Interviewer: The target is a bacterial DNA-binding transcriptional regulator of the ArsR family: MEQKTAIEAFAALAQETRLGVFRLLVQAGPDGLTAGDIAAHIGVPASTLSHHLGILERAGLLRSWRVQRQIYYATDYEGTRRLLAFLMEDCCRGLPELCGTALSDLVACCPKPTVDA

The starting nanobody, numbered sequentially rather than by an antibody scheme, is: EVQLVESGGGVVQPGGSLRLSCAASGSLSSLRTMYWYRQAAGIERELIATIFSSGNTIYVDSVKGRFTISRDNSENTMYLQMNSLRAEDTGLYYCAAVKITDDDASKYWGQGTLVTVSS

Computed backbone of the complex, before any changes:
């Protein structure tokens, strides 16, 4: 992910309503929610929300799809993962001890394979 | 093809509790996200609680801490436990659910059950 793309993604999140929407849709997971239902949870009208959803989607943080006559939104999992990976790039090369302790509890600093028998 | 039927509505005093049920025809495991909505007289229907296929739940601020949504796949039923009820909670309560098929998804609605909070 290029720095310009990362800046645009962070700028998309740097607003109270858009951050609230993003975190709500993280909880929804792949099921997603319609704009009307998002508006109900956030406490804003659906028409007010449509601008914010567009900003988040253009930044690669949301995806949308149709169910009957309604549009559902969810987090773009790959876009979100790439943003976090960009932010944490080279974390382990600089301070491996932090990645293996407090920071690894908060975010995945180093790639670790999920290996369970 | 999915039918949702609400029950458990009634009259209750302020501070009281009710438990609403939403029985689904067919398996709840085929339903993705399920919802509770409410509609007060003269007001648009509003979403109040959601339970996702992951088991995560979310609530609007006006009911957070007072209402609990849950689902029981063995009884094919979703519930809304409503505690500390207030006069503004009066209204018609609907359940809704999304079913995903191979090429499409459908949202289904119940008929509603009336909840009245009055002294």
């Amino acid at each position: 992910m290029e720095q310009k793309t990362a800046i645009e993604a962070f700028a998309a999140l740097a607003q109270e309503t858009r951050l609230g929407v993003f975190r709500l849709l993280v909880q929804a997971g792949p099921d997603g929610l319609t704009a009307g239902d998002i508006a109900a949870h956030i406490g804003v009208p659906a028409s007010t929300l449509s601008h914010h959803l567009g900003i988040l989607e253009r930044a690669g943080l949301l995806r949308s799809w149709r169910v009957q006559r309604q549009i559902y939104y969810a987090t773009d999992y790959e876009g979100t993962r790439r943003l976090l990976a960009f932010l944490m790039e080279d974390c382990c090369r600089g301070l491996p001890e932090l990645c293996g302790t407090a920071l690894s509890d908060l975010v995945a600093c180093c790639p670790k394979p999920t290996v369970d028998a | 093809e999915v039918q949702l039927v609400e029950s458990g509505g009634g009259v209750v005093q302020p501070g009281g509790s009710l438990r609403l049920s939403c029985a689904a025809s067919g398996s709840l495991s085929s339903l993705r996200t399920m919802y509770w909505y409410r509609q007060a007289a003269g007001i648009e229907r509003e979403l109040i609680a959601t339970i996702f296929s992951s088991g995560n739940t979310i609530y609007v601020d006006s009911v957070k801490g007072r209402f609990t949504i849950s689902r029981d796949n063995s009884e094919n039923t979703m519930y809304l436990q409503m505690n500390s009820l207030r006069a503004e909670d009066t209204g018609l309560y609907y359940c809704a659910a999304v079913k995903i098929t191979d090429d499409d998804a459908s949202k289904y609605w119940g008929q509603g059950t009336l909840v009245t909070v009055s002294s």

Designer: All structures and effects here are a model's predictions, plausible but not verified by measurement.

Interviewer: Is T33K, in the binder's CDR1, harmful or helpful?

Designer: Harmful, the prediction says. Neither threonine nor the longer, positively charged lysine gives a reliable placement on the target, so contacts cannot explain the drop. The starting design remains the current lead.

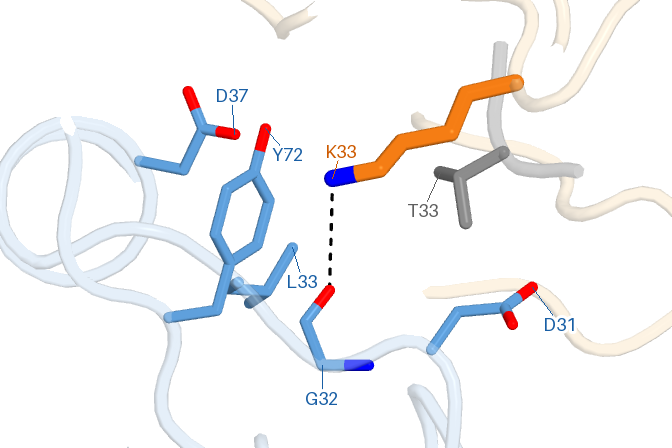
Binder edit T33K, with the old side chain gray, the new one orange, and target D31, G32, L33, D37 and Y72 blue. Here and below, any dashes link polar atoms that lie close in one sampled model; the discussion ignores those that don't recur across predictions.

Interviewer: True or false: a mutant with Y35F in CDR1 and K107R in CDR3 would outperform the current lead.

Designer: True, it is predicted to bind far better. The binder now takes a definite position, with F35 resting against target D37 and R107 forming a salt bridge to the same aspartate. Phenylalanine has no hydroxyl to bury, and arginine can offer a carboxylate paired hydrogen bonds, so either edit could contribute. Both carry forward.

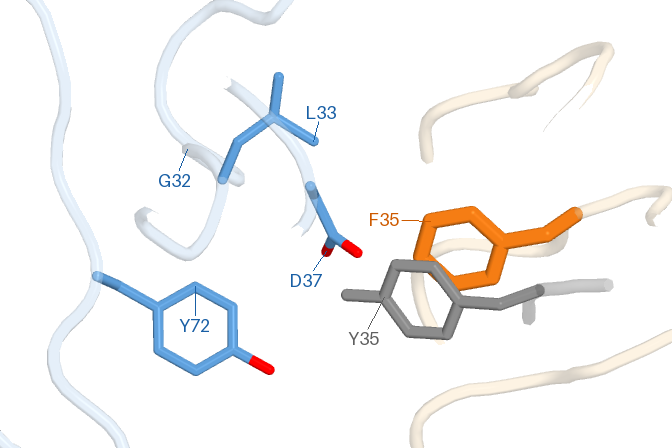
Binder edit Y35F with target G32, L33, D37 and Y72.

Interviewer: Do S53D and I58M, both in CDR2, make this a weaker binder?

Designer: Yes, far weaker in the model, with no dependable binding position. In the current lead, S53 hydrogen-bonds to target D31 through backbone and side chain, while I58 nestles against target L24, Q27 and H41. An aspartate could repel D31, and flexible methionine might fit less snugly, but the effects aren't separated.

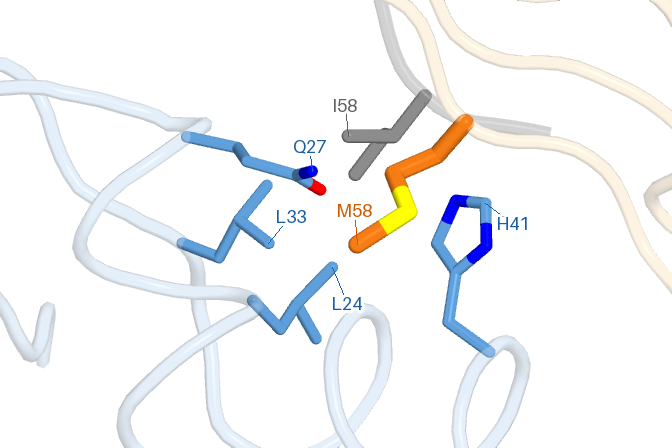
Binder edit I58M with target L24, Q27, L33 and H41.

Interviewer: True or false: with I58L and R107H, the binder no longer binds as well as the current lead.

Designer: True, it is expected to bind less well. L58 keeps the same target neighbours, but H107 trades the salt bridge with target D37 for a hydrogen bond to target Q70. Histidine is shorter than arginine and mostly neutral, so I suspect the lost charge pairing.

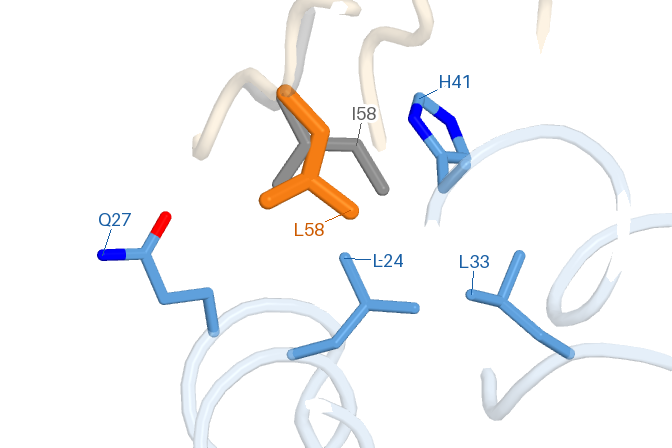
Binder edit I58L with target L24, Q27, L33 and H41.

Interviewer: Is T33N something I'd regret ordering, binding-wise?

Designer: Probably; predicted binding gets worse. The binder's T33 hydrogen-bonds to target D31, whereas asparagine only leans on that residue and bonds to the backbone of target G32 instead. Threonine's short reach seems better matched to this target loop.

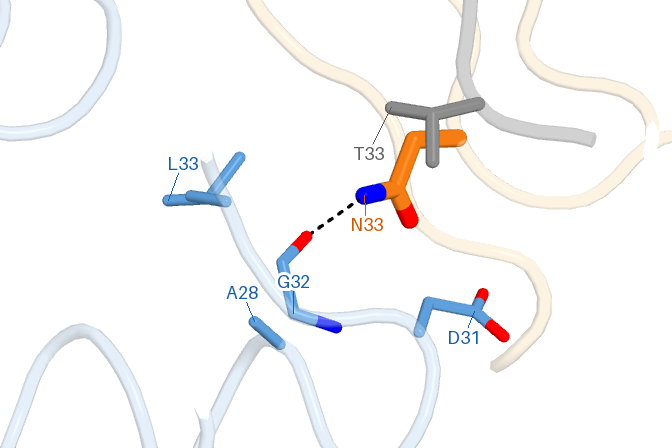
Binder edit T33N with target A28, D31, G32 and L33.

Interviewer: In which direction does I100L, in CDR3, push binding?

Designer: Nowhere; computed binding stays about level. Isoleucine lies against target V67, while leucine meets target D31 and Y72. These equally sized hydrophobic side chains appear to make an even trade, and the current lead keeps I100.

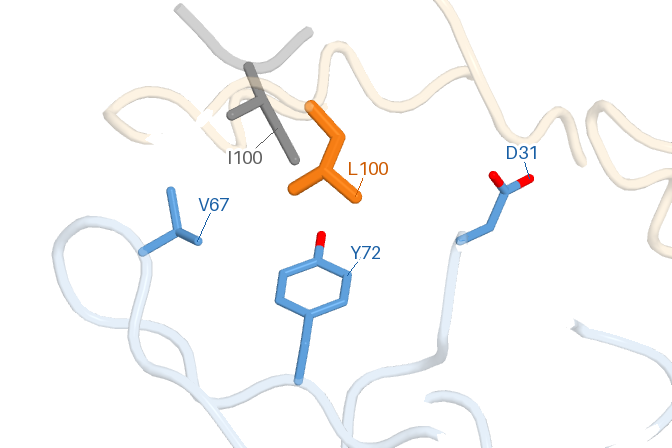
Binder edit I100L with target D31, V67 and Y72.

Interviewer: Is S53R harmful or helpful?

Designer: Very harmful, according to the model. Serine's hydrogen bonds to target D31 vanish, and arginine only grazes it. The binder's T33 and F52 lose their hold on D31 too. Opposite charges look attractive on paper, but arginine is probably too bulky for this closely fitted spot.

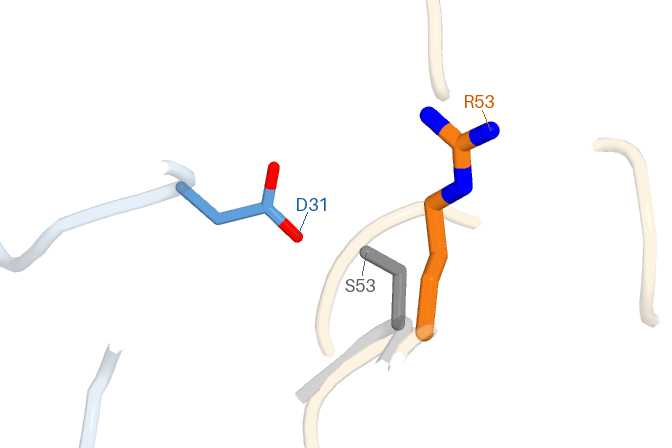
Binder edit S53R with target D31.

Interviewer: True or false: the mutant combining F35R with T50S, in CDR2, would outperform the current lead.

Designer: False, it is predicted to fall far short, and its placement becomes uncertain. In the current lead, F35 sits against target D37 and T50 hydrogen-bonds to target H41. Arginine may be hard to accommodate in the ring's place, while serine keeps the hydroxyl but loses a methyl that could steady it. Either might be responsible.

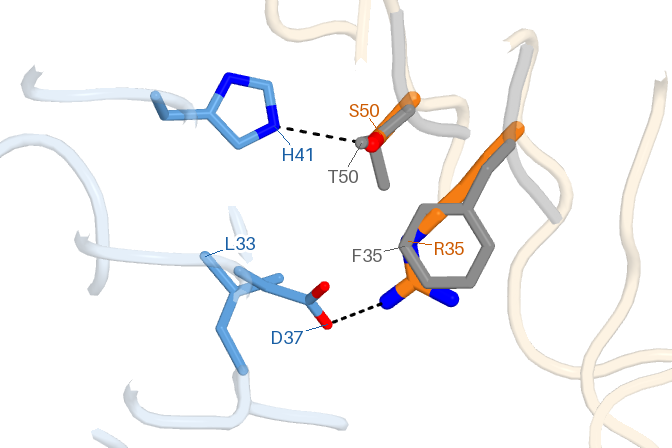
Binder edits F35R and T50S with target L33, D37 and H41.

Interviewer: Do N56G, in CDR2, and R107L weaken the binder?

Designer: Yes, greatly, in a prediction that no longer settles on a bound arrangement. Glycine removes the amide with which N56 can hydrogen-bond to the backbone of target Q27, and leucine cannot replace the salt bridge to target D37. With both polar groups gone at once, I can't divide the blame.

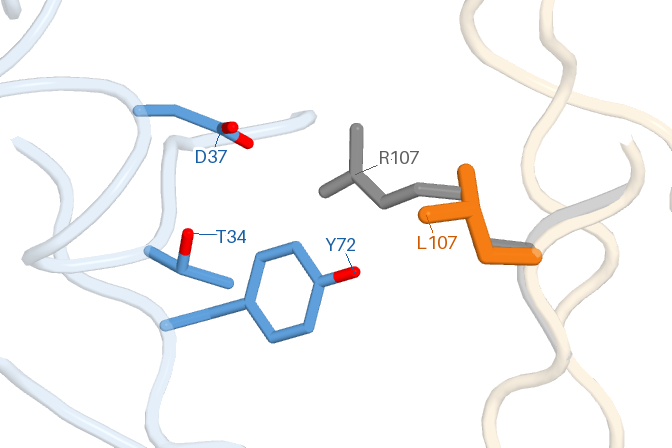
Binder edit R107L, with the mutant laid onto the earlier design's pose, beside target T34, D37 and Y72.

Interviewer: True or false: with I58L and I100L together, the binder no longer matches the current lead.

Designer: False; modelled binding is about as good. L58 still covers target L24, Q27 and H41, L100 again swaps target V67 for D31 and Y72, and the binder's framework L47 gains contact with target D37. Leucine thus seems tolerated at 58, which points to R107H in the earlier pairing. Neither edit is kept.

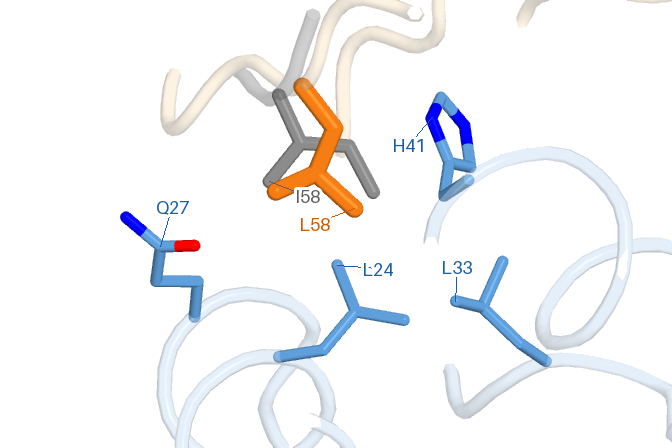
Binder edit I58L among target L24, Q27, L33 and H41.

Interviewer: Would I regret ordering F35N with I58Y?

Designer: Probably; computed binding gets much worse, with no trustworthy placement. Asparagine removes the ring beside target D37, and tyrosine brings a large ring to where isoleucine fits against target L24, Q27 and H41. A gap at one position, crowding at the other, or both could account for it.

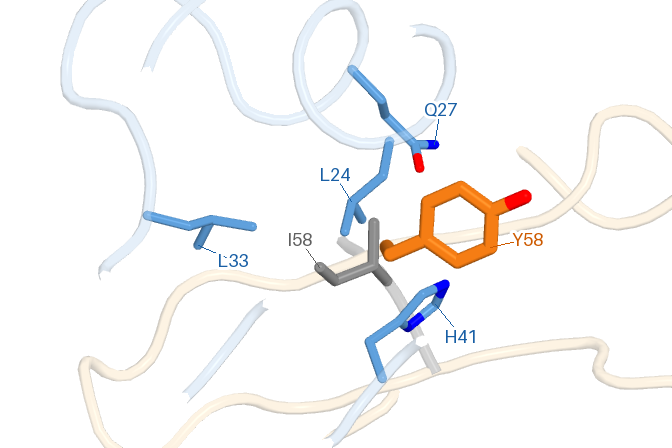
Binder edit I58Y with target L24, Q27, L33 and H41.

Interviewer: In which direction do S53T and the CDR3 edit D103E push binding?

Designer: Nowhere much, by the prediction. Threonine preserves serine's hydrogen bonds to target D31 and adds some packing there, which fits the idea that 53 needs a small side chain with a hydroxyl. Either acid at 103 only brushes target Q68. The current lead stands.

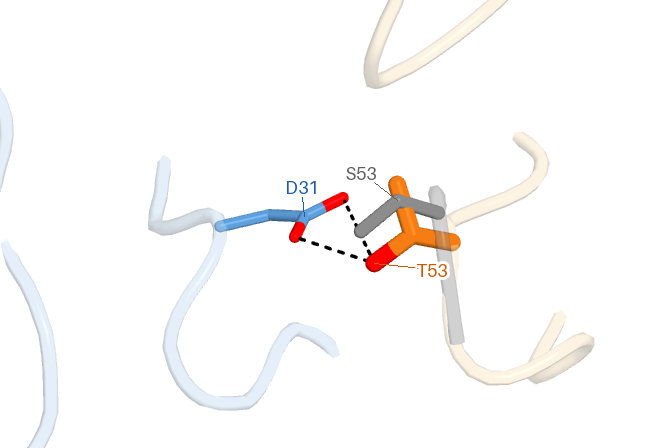
Binder edit S53T with target D31.

Interviewer: Is N56R together with A105I, in CDR3, harmful or helpful?

Designer: Severely harmful, apparently, and the model cannot place the mutant with confidence. In the current lead, N56 bonds to the backbone of target Q27 and A105 tucks against target V67. Both replacements are larger, so crowding is plausible at either site.

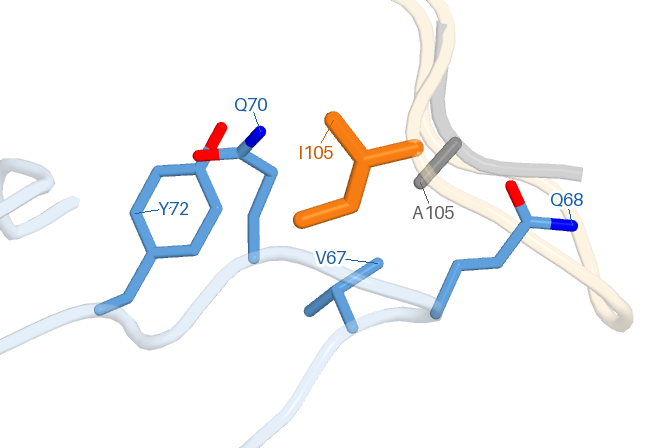
Binder edit A105I, with the mutant laid onto the earlier design's pose, beside target V67, Q68, Q70 and Y72.

Interviewer: True or false: the Y59L mutant, in CDR2, would outperform the current lead.

Designer: False, the two are predicted to roughly tie. Tyrosine only skims target H41, and leucine makes no lasting contact, so the ring seems to contribute little. Y59 stays.

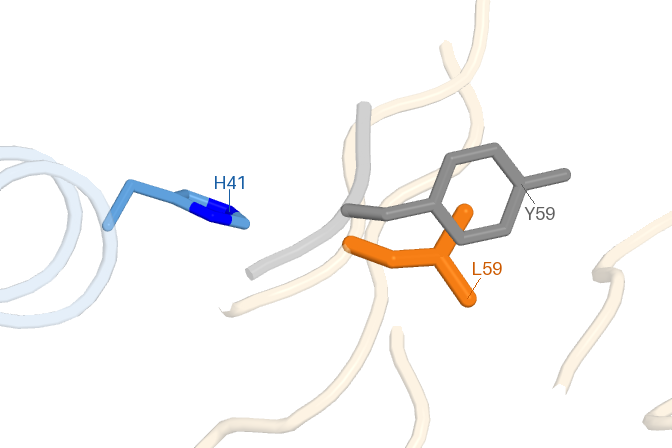
Binder edit Y59L with target H41.

Interviewer: Does T57G, also in CDR2, make this a weaker binder?

Designer: No, a stronger one in the model. The contacts don't explain it, since both residues hardly reach target Q27. Glycine allows backbone shapes that threonine resists and might help the neighbouring binder residues settle, but that is conjecture. T57G joins the current lead.

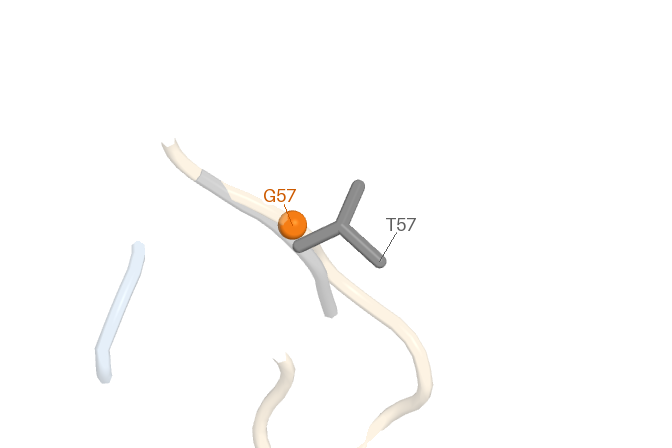
Binder edit T57G, with no target residue close enough to be drawn.

Interviewer: True or false: with F52I in CDR2 and V98F in CDR3, the binder no longer binds as well as the current lead.

Designer: True, it is expected to bind far less well, and it has no clear position on the target. F52 spreads across target Q27, A28, D31 and L33, a surface that isoleucine may be unable to cover. V98 has only a glancing contact with target Y72, but a bulky ring there could also disturb the fit.

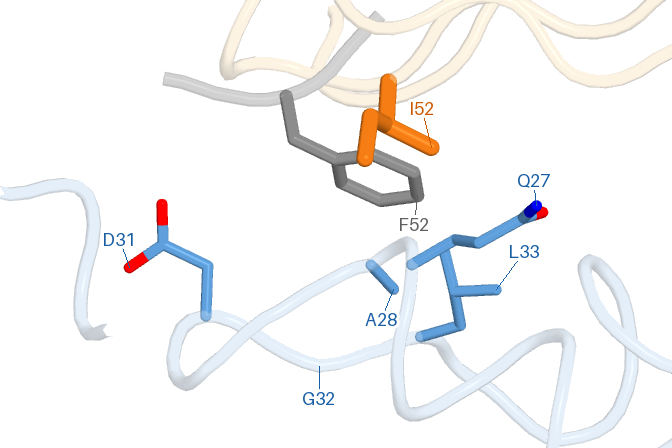
Binder edit F52I with target Q27, A28, D31, G32 and L33.

Interviewer: Is G57I with D103L something I'd regret ordering?

Designer: Probably; predicted binding drops sharply. I57 loses a faint contact with target Q27. D103 makes a backbone hydrogen bond to target Q68 in the current lead, and leucine retains it. Such small contact changes don't explain the drop, though a stiffer CDR2 or a greasy side chain replacing an acid might.

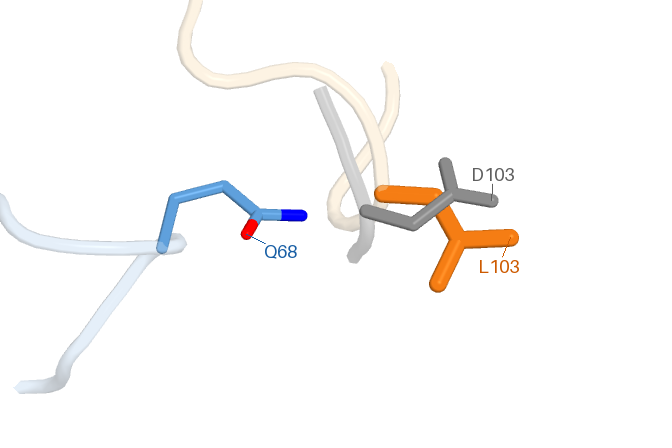
Binder edit D103L with target Q68.

Interviewer: In which direction do F35Y and V98A push binding?

Designer: Downward, as modelled. F35 now makes only slight contact with target D37, as does the restored tyrosine, while alanine gives up valine's marginal touch on target Y72. The returning hydroxyl or the smaller residue at 98 could be the cost; the contacts don't decide it.

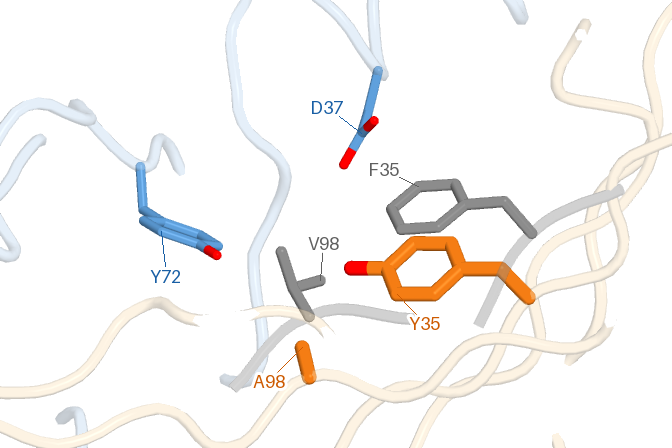
Binder edits F35Y and V98A with target D37 and Y72.

Interviewer: Is S54N, in CDR2, together with I100A harmful or helpful?

Designer: Helpful, the prediction says, and both edits carry forward. S54 has no consistent target partner, whereas the longer asparagine hydrogen-bonds to the backbone of target Q27. A100 keeps the contact with target Y72 that I100 makes in the current lead.

Elsewhere, binder T50 gains packing against target H41, the backbone bond to target Q68 passes from binder D103 to D102, and binder A105 leaves target V67. The gain could come from the added bond, a resettled CDR3, or both.

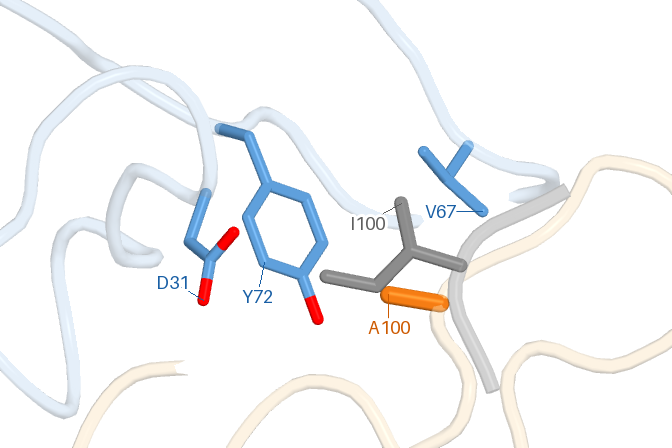
Binder edit I100A with target D31, V67 and Y72.

Interviewer: Which design ranks best overall?

Designer: That last mutant, carrying Y35F, S54N, T57G, I100A and K107R. It has a confidently modelled interface and is predicted to bind far better than the start.

Its sequence is: EVQLVESGGGVVQPGGSLRLSCAASGSLSSLRTMFWYRQAAGIERELIATIFSNGNGIYVDSVKGRFTISRDNSENTMYLQMNSLRAEDTGLYYCAAVKATDDDASRYWGQGTLVTVSS

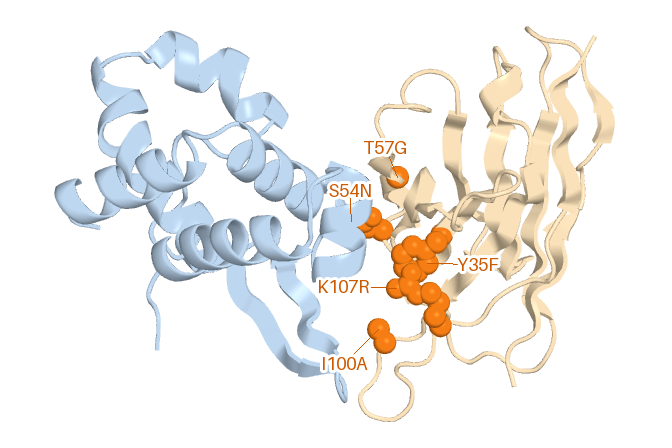
The whole final complex, with the target pale blue, the binder pale orange, and side chains that differ from the start as orange spheres.

Interviewer: What does this target want from a binder?

Designer: The predictions favor an interface carried largely by CDR2. That means an aromatic F52 across target Q27, A28, D31 and L33, and serine or threonine at 53 to bond with target D31. Asparagines at 54 and 56 reach the backbone of target Q27, glycine does well at 57, and isoleucine or leucine at 58 fits the helical surface at target L24, Q27 and H41. The binder's T50 and framework L47 and V60 also gather around target H41.

In the other loops, they favor arginine at 107 to pair with target D37, threonine at 33, and probably phenylalanine at 35, although no mutant changes 35 or 107 alone. Binder R32 bonds to the backbone of target D31. Small alanines at 100 and 105 rest on target Y72 and Q68, with binder D102 adding a backbone bond to the latter.

They argue against bulk or charge at 53, even a charge complementary to the target's, and against lysine or asparagine at 33. More tentatively, because the evidence comes from paired edits, they favor keeping the rings at 35 and 52, the amide at 56 and the positive charge at 107, and avoiding larger side chains at 57, 58, 98 and 105.